The surface covered by this antibody Fv, on a copper chaperone from Acetobacteraceae, centres on a pair of cysteines and the helix that runs out from them. The helix is rich in glycine and alanine, which leave its backbone accessible, and a lysine projects from it. A strand lies to one side and a tryptophan-bearing loop to the other.

Target sequence: MMRFTIENMNCGGCAKGVTATVKAADPSAEIEVQLDRKEITVSGGRTDSDALRGALQAAGWKAETAPA

Starting Fv: VH: EVQLVESGGGLVQPGGSLRLSCAASGFTFSDSWMNWVRQAPGKGLEWVGEIRPKSDSGTTHYAESVKGRFTISRDDSKNSLYLQMNSLKTEDTAVYYCARDPPFSLEGISEEELKAPWGQGTTVTVSS VL: DIVMTQTPLSLSVTPGQPASISCKSSQSLSYPQGKDFLNWVLQKPGQSPQRLIYEASNRDSGVPDRFSGSGSGTDFTLKISRVEAEDVGVYYCMQTLEGLTFGQGTKLEIK

Backbone model:
Amino acid sequence: MMRFTIENMNCGGCAKGVTATVKAADPSAEIEVQLDRKEITVSGGRTDSDALRGALQAAGWKAETAPA
Amino acid sequence: EVQLVESGGGLVQPGGSLRLSCAASGFTFSDSWMNWVRQAPGKGLEWVGEIRPKSDSGTTHYAESVKGRFTISRDDSKNSLYLQMNSLKTEDTAVYYCARDPPFSLEGISEEELKAPWGQGTTVTVSS
Amino acid sequence: DIVMTQTPLSLSVTPGQPASISCKSSQSLSYPQGKDFLNWVLQKPGQSPQRLIYEASNRDSGVPDRFSGSGSGTDFTLKISRVEAEDVGVYYCMQTLEGLTFGQGTKLEIK
Repeated sequence: MMRFTIENMNCGGCAKGVTATVKAADPSAEIEVQLDRKEITVSGGRTDSDALRGALQAAGWKAETAPA
Repeated sequence: EVQLVESGGGLVQPGGSLRLSCAASGFTFSDSWMNWVRQAPGKGLEWVGEIRPKSDSGTTHYAESVKGRFTISRDDSKNSLYLQMNSLKTEDTAVYYCARDPPFSLEGISEEELKAPWGQGTTVTVSS
Repeated sequence: DIVMTQTPLSLSVTPGQPASISCKSSQSLSYPQGKDFLNWVLQKPGQSPQRLIYEASNRDSGVPDRFSGSGSGTDFTLKISRVEAEDVGVYYCMQTLEGLTFGQGTKLEIK
């Protein structure tokens, strides 16, 4: 279970874009979006946290690993 | 092939209820942002509401004109979208379409996942 | 709510001549990296709507290259370089940022 905050995910269309980015990077991943908290959780995939954060950032999403 | 088929339209009196269905095929329905859109006779397209995939909380959102009267639901195991319409008014008379709102075009997204199908529509007439 | 304003609402064009339709949104549709949540939809007489352009400028499969979309942010344009008889119908701009909302439509007719 990986968790990210995404500062520029502030709309329904943004959530679609983030979901598409995650699925493109890791088609086996399950994603849950909490738009009101600007957070996502990702599970069941093969991609590690740093690689997935990198994919999100490359697509223009201001993604950071959620605080401990 | 990517397809949406609406059903359940008909003639109903003001104050009545009607349930519309939309059968989906050819794309990943459970990951899809689904919408109802209507068109009154001789008028433009009007958004009715949306239902988000469970991965984005599964929430519904409605146009102000239908809030409190219409309910959108989905059954991902049956690839089906529903619109429950209660307290119908004559101004609800329209052709009702279901429509898919696909994701952004990005590298690695298949051609099927970028398609934005519309159904053929189902007609609802609210008349005394 | 995002308000979409289309101009003109009606357009009568001689075959072979260009046509241009403007769409303005009440708030920016750009997100992220120049992606715009703006589609153009055509409804031909007696038919269901069909998408022509997505993300402001990308033509859908099977759409002729005489159709082009441009613009970003709040101002968008659909152009048809040479109008043909099969292009008649009502053109809508549609935002996909929050729900779907449509402009009023532009009815294209041949004269």

All structures and outcomes described here were computed, and none was measured in an assay. Residues are numbered sequentially along each chain, not by an antibody convention.

The first design, heavy-chain W33S + P102I, was predicted to bind far worse than the start. The tryptophan in CDR-H1 had lain across target G12, A15 and K16, while the proline in CDR-H3 only grazed K16. Serine plausibly offered too little surface to cover the helix, but the variant could not be placed reliably and neither replacement could be blamed alone.

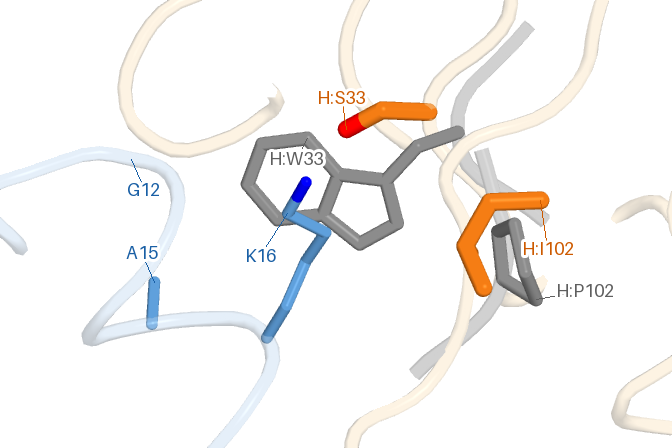
Heavy-chain W33S + P102I is laid onto the earlier pose beside target G12, A15 and K16, with old side chains gray, new ones orange and target residues blue. In every panel, a dashed line is a polar contact in that particular model; some don't hold up in repeat predictions, and the text doesn't count them.

With heavy-chain G58S + light-chain Q33P, predicted binding was improved, and this became the best design so far. Heavy-chain position 58 made no lasting contact in either form, and the proline in CDR-L1 rested on target A59 as the glutamine had. Heavy-chain D56 loosened against target V33, and light-chain Y31 against target W61. The contacts did not explain the gain, though both replacements may have restricted loop motion.

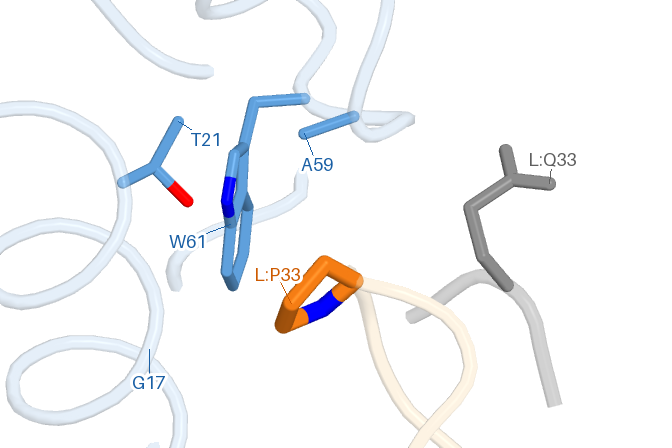
Light-chain Q33P is shown near target T21, A59 and W61, with the old binder laid onto the new pose.

Light-chain F37N sent computed binding down and was discarded. The CDR-L1 phenylalanine had covered target G13, whereas asparagine found no stable partner, and light-chain E98 lost its hydrogen bond to the backbone of target G12. Glycine leaves a flat patch that a ring can lie against, and the short polar amide was probably a poor substitute.

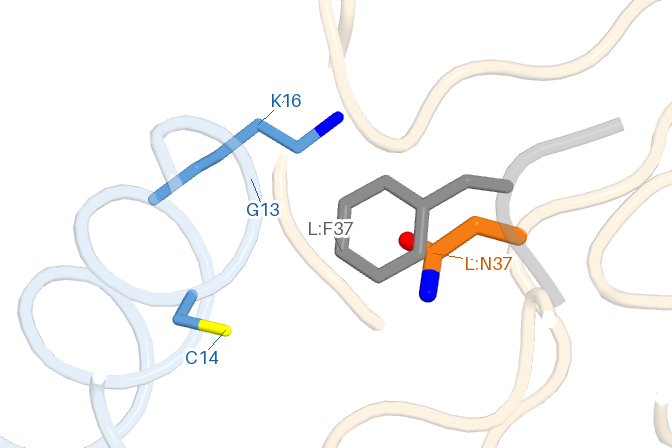
Light-chain F37N is shown with target G13, C14 and K16.

Heavy-chain D56V was superior by the score and was carried forward. The aspartate in CDR-H2 had only brushed target A15, V33 and L35, but valine settled against A15 and V33. This patch between helix and strand is nonpolar, so it likely suited a small hydrocarbon side chain better than a carboxylate, which is costly to strip of water.

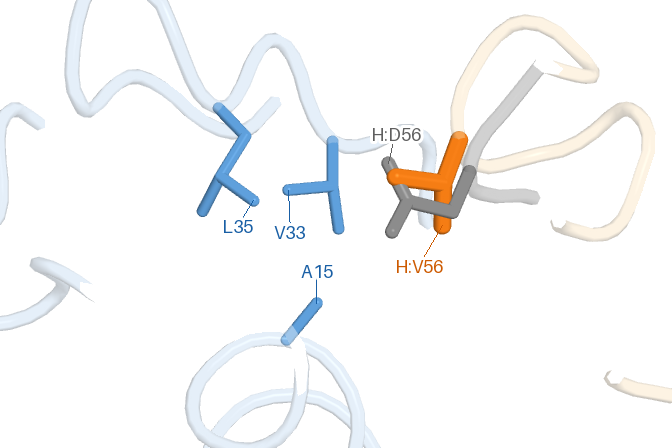
Heavy-chain D56V is shown with target A15, V33 and L35.

For light-chain P32S + L97D + E98D, predicted binding was greatly reduced relative to the best design so far. Serine gave up the proline's fit against target G60 and W61. In CDR-L3, D97 kept the main-chain hydrogen bond to target G13, but both aspartates lost the packing on target C11, and the bond to G12 disappeared. The whole binder shifted, with further losses at heavy-chain V56 and light-chain Y31, so the damage could not be apportioned.

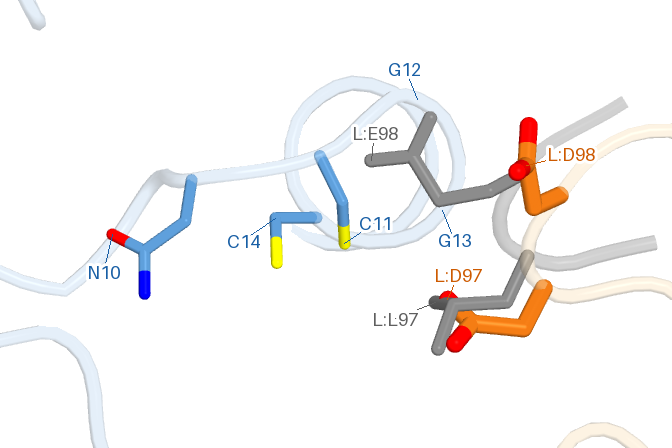
Light-chain L97D + E98D is shown along target N10 to C14.

Heavy-chain D101W + P102D + light-chain P33Q was far inferior by the score. Tryptophan abolished the salt bridge from heavy-chain position 101 to target K16 and made no lasting contact of its own. The new aspartate next door took up the bridge, in place of the proline's backbone hydrogen bond, and the restored glutamine still met target A59. A salt bridge to the lysine was evidently not enough to offset the other changes.

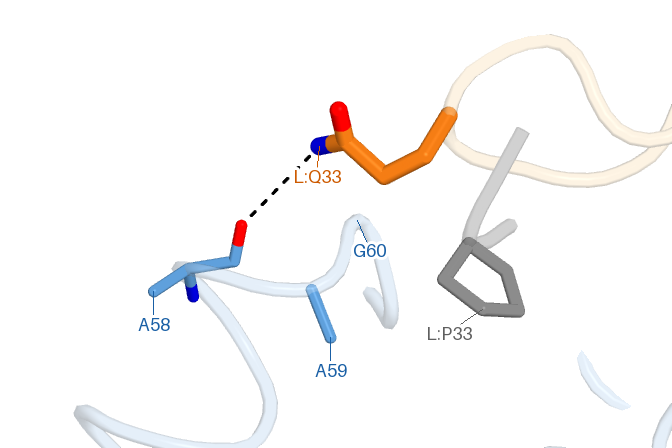
Light-chain P33Q is shown near target A58, A59 and G60, with the old binder laid onto the new pose.

Heavy-chain S55V + V56L + S57R was predicted to bind worse. V55 kept the main-chain hydrogen bond to target V33 and added contact with I31, L56 still covered target A15 and V33, and R57 paired with target E32. These richer contacts did not account for the decline; larger side chains may have strained CDR-H2.

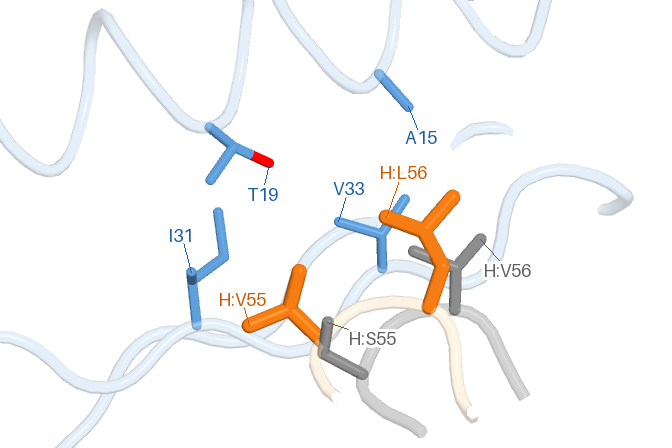
Heavy-chain S55V + V56L is shown with target A15, T19, I31 and V33.

Computed binding also went down with heavy-chain W33V + V56I + light-chain P32L. Valine lost the tryptophan's hold on target G12, A15 and K16, isoleucine retained target A15 but not V33, and leucine preserved the contacts with target G60 and W61. Uncovering the helix was a likely cause, consistent with the first design, although it was not tested alone.

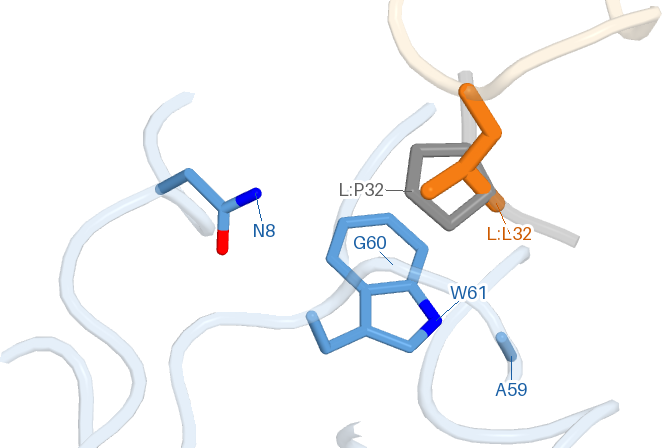
Light-chain P32L is shown with target N8, A59, G60 and W61.

Heavy-chain R52H + light-chain E98T left predicted binding essentially unchanged and was not kept. Histidine, like arginine, only skimmed target G12 and L35. Threonine lost the glutamate's hydrogen bond to target G12 and most of its contact with C11, which suggested that these interactions were dispensable, at least in this pairing.

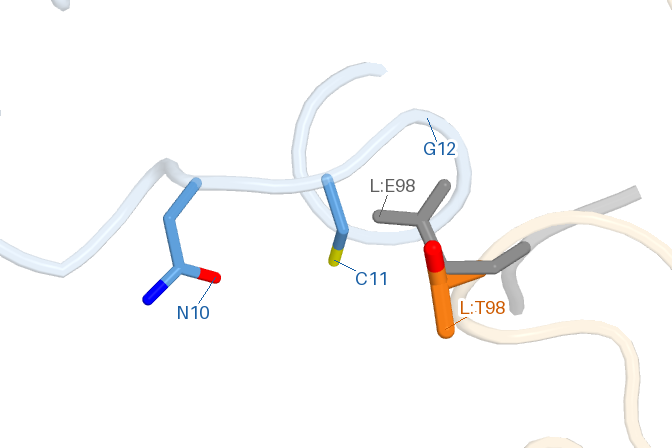
Light-chain E98T is shown with target N10, C11 and G12.

Heavy-chain P102N + light-chain P32K was inferior by the score. The backbone hydrogen bond from CDR-H3 to target K16 vanished, and the new lysine lay against target A59 instead of G60 and W61. Neighbouring light-chain Y31 also lost its hold on target N10, C11 and C14. Either proline may have helped to keep its loop in a shape that fitted the surface.

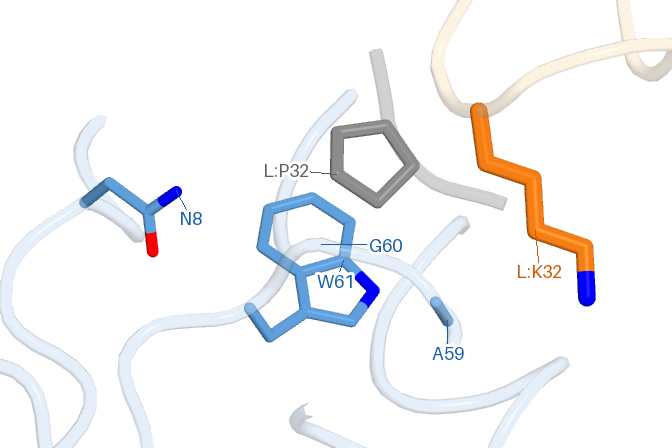
Light-chain P32K is shown with target N8, A59, G60 and W61.

With heavy-chain R52S + light-chain P32G + F37M, predicted binding was reduced. Serine removed only glancing contacts, glycine scarcely reached target W61, and methionine did not replace the ring on target G13. Light-chain P33 took over target G60 and W61, and the backbone hydrogen bond to target K16 passed from heavy-chain P102 to light-chain T96, but this rearrangement apparently did not make up for the losses.

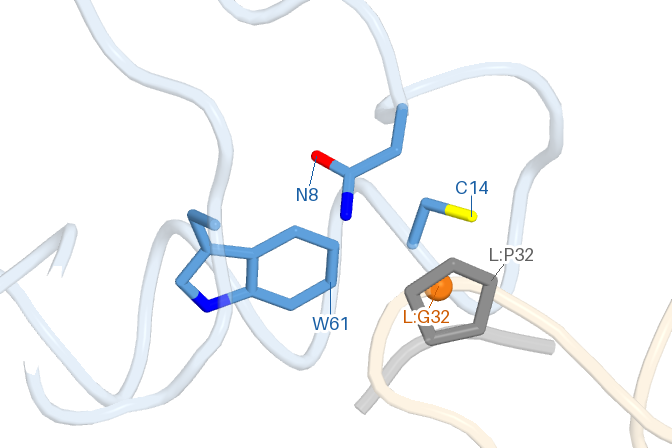
Light-chain P32G is shown near target N8, C14 and W61, with the old binder laid onto the new pose.

Heavy-chain S110D left computed binding about level and was not adopted. Neither residue at this CDR-H3 position engaged the target, so the added charge presumably had little to act on.

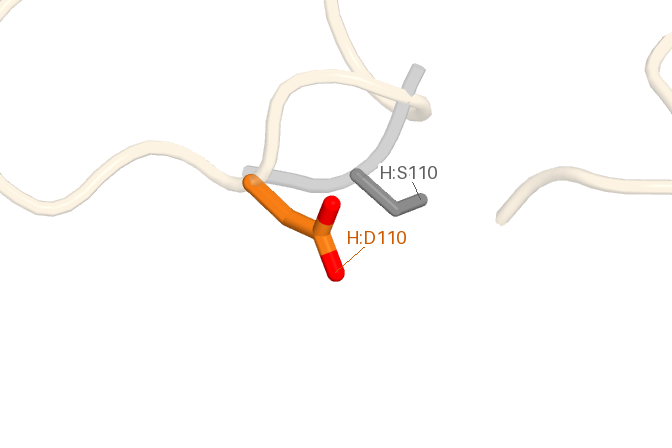
Heavy-chain S110D is shown with no target residue near enough to draw.

Heavy-chain S57G + I109G + light-chain K35F was predicted to bind better and became the best design so far. None of the new residues made a lasting contact. The serine had merely grazed target V33 and Q34, the lysine had no steady partner, and the isoleucine no longer held target A20 and A24 as it had at the start. The gains lay elsewhere: heavy-chain L106 reached target A24 and heavy-chain E107 settled on target A20 and K23, while light-chain Y31 lost its hydrogen bond to target N10. Glycine at heavy-chain position 109 may have let CDR-H3 lie closer along the helix, though no variant isolated it.

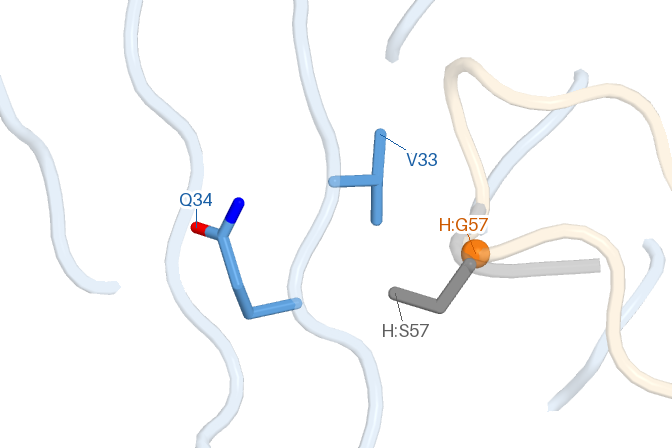
Heavy-chain S57G is shown with target V33 and Q34.

Computed binding went down sharply for heavy-chain R52S + V56A + light-chain E98Q. Serine made no stable contact, alanine lost target A15 and hardly reached V33, and glutamine lost the bond to target G12 while only brushing C11. Heavy-chain W33, P102 and F104 also shed contacts with the helix. Since threonine had caused similar losses at light-chain position 98 without a net penalty, underfilling the nonpolar patch was a plausible contributor.

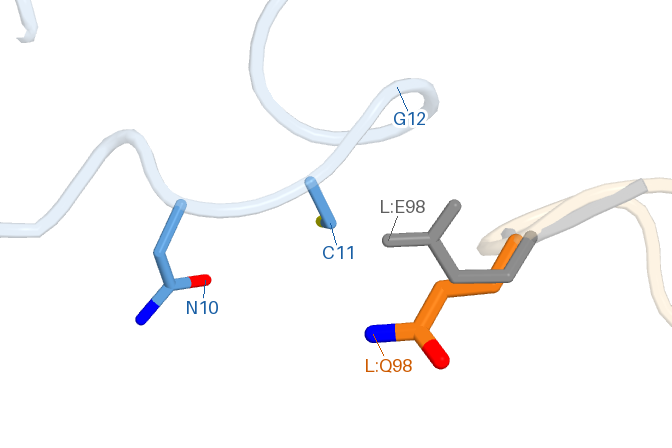
Light-chain E98Q is shown with target N10, C11 and G12.

Heavy-chain V56P + light-chain P32M reduced predicted binding. Proline still covered target A15 and V33, but adjacent heavy-chain S55 traded its main-chain hydrogen bond with target V33 for a bond to the backbone of I31. Methionine kept target W61 and touched G17 instead of G60. The new proline may have disturbed the pairing with the strand, or the loss of the old one may have loosened CDR-L1.

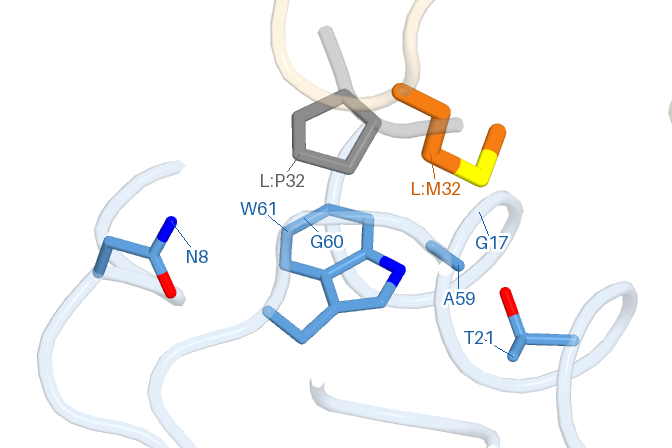
Light-chain P32M is shown with target G17, A59, G60 and W61.

Heavy-chain S55K + light-chain E98L was predicted to bind much worse. Lysine preserved the main-chain bond with target V33, and leucine stayed on target C11 but could not hydrogen-bond to G12. Light-chain Y31 gained contacts with target N8 and N10, while heavy-chain P102, F104 and L106 lost theirs with target K16, A20 and A24, respectively. The weakened hold along the helix perhaps mattered more than the local changes.

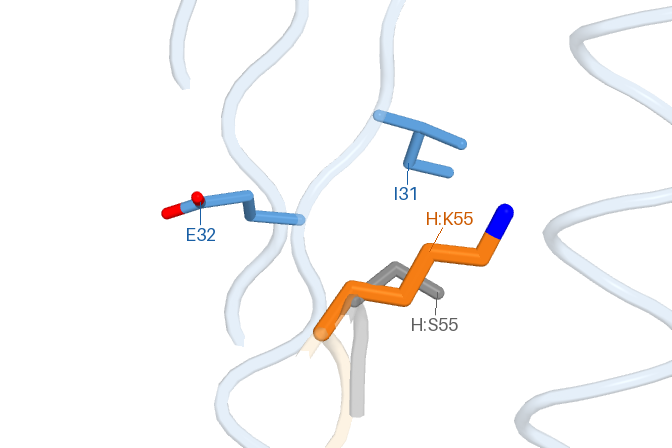
Heavy-chain S55K is shown with target I31 and E32.

The best design overall carried heavy-chain D56V + S57G + G58S + I109G and light-chain Q33P + K35F. It was predicted to bind far better than the start, and its interface was modelled with confidence.

Final Fv: VH: EVQLVESGGGLVQPGGSLRLSCAASGFTFSDSWMNWVRQAPGKGLEWVGEIRPKSVGSTTHYAESVKGRFTISRDDSKNSLYLQMNSLKTEDTAVYYCARDPPFSLEGGSEEELKAPWGQGTTVTVSS VL: DIVMTQTPLSLSVTPGQPASISCKSSQSLSYPPGFDFLNWVLQKPGQSPQRLIYEASNRDSGVPDRFSGSGSGTDFTLKISRVEAEDVGVYYCMQTLEGLTFGQGTKLEIK

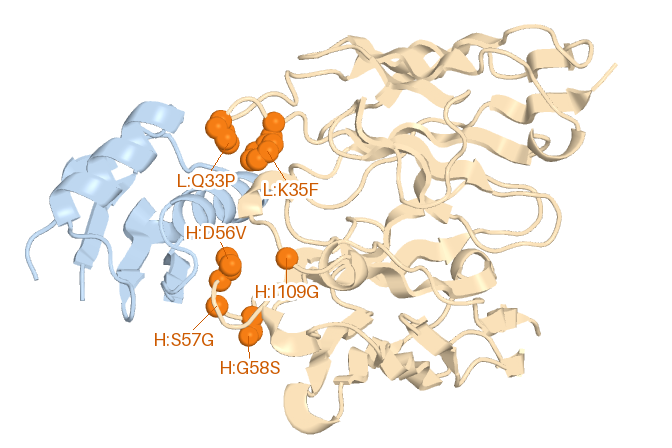
The whole final complex is shown with the target pale blue, the binder pale orange and the side chains that differ from the start as orange spheres.

The predictions favored a binder that covered the small residues of the target helix with broad nonpolar side chains: heavy-chain W33, F104 and L106, and light-chain F37 and L97. Light-chain Y31 covered the target cysteines, and prolines at light-chain positions 32 and 33 met the target loop from A59 to W61. Heavy-chain position 56 did best with a compact hydrophobic residue, valine being the only improvement traced to a single replacement. The favored polar anchors were heavy-chain D101 and the backbone of P102 at target K16, with main-chain hydrogen bonds from heavy-chain S55 to target V33 and from light-chain L97 to target G13. Light-chain position 98 accepted glutamate or, in one pairing, threonine.

The predictions disfavored designs that removed the aromatic rings over the helix, replaced light-chain P32 or heavy-chain P102, crowded CDR-H2 with larger side chains or put aspartates against target C11, although most of these lessons came from combined replacements. Added contacts did not by themselves raise computed binding, and some gains came with changes that probably adjusted loop shape around anchors already in place.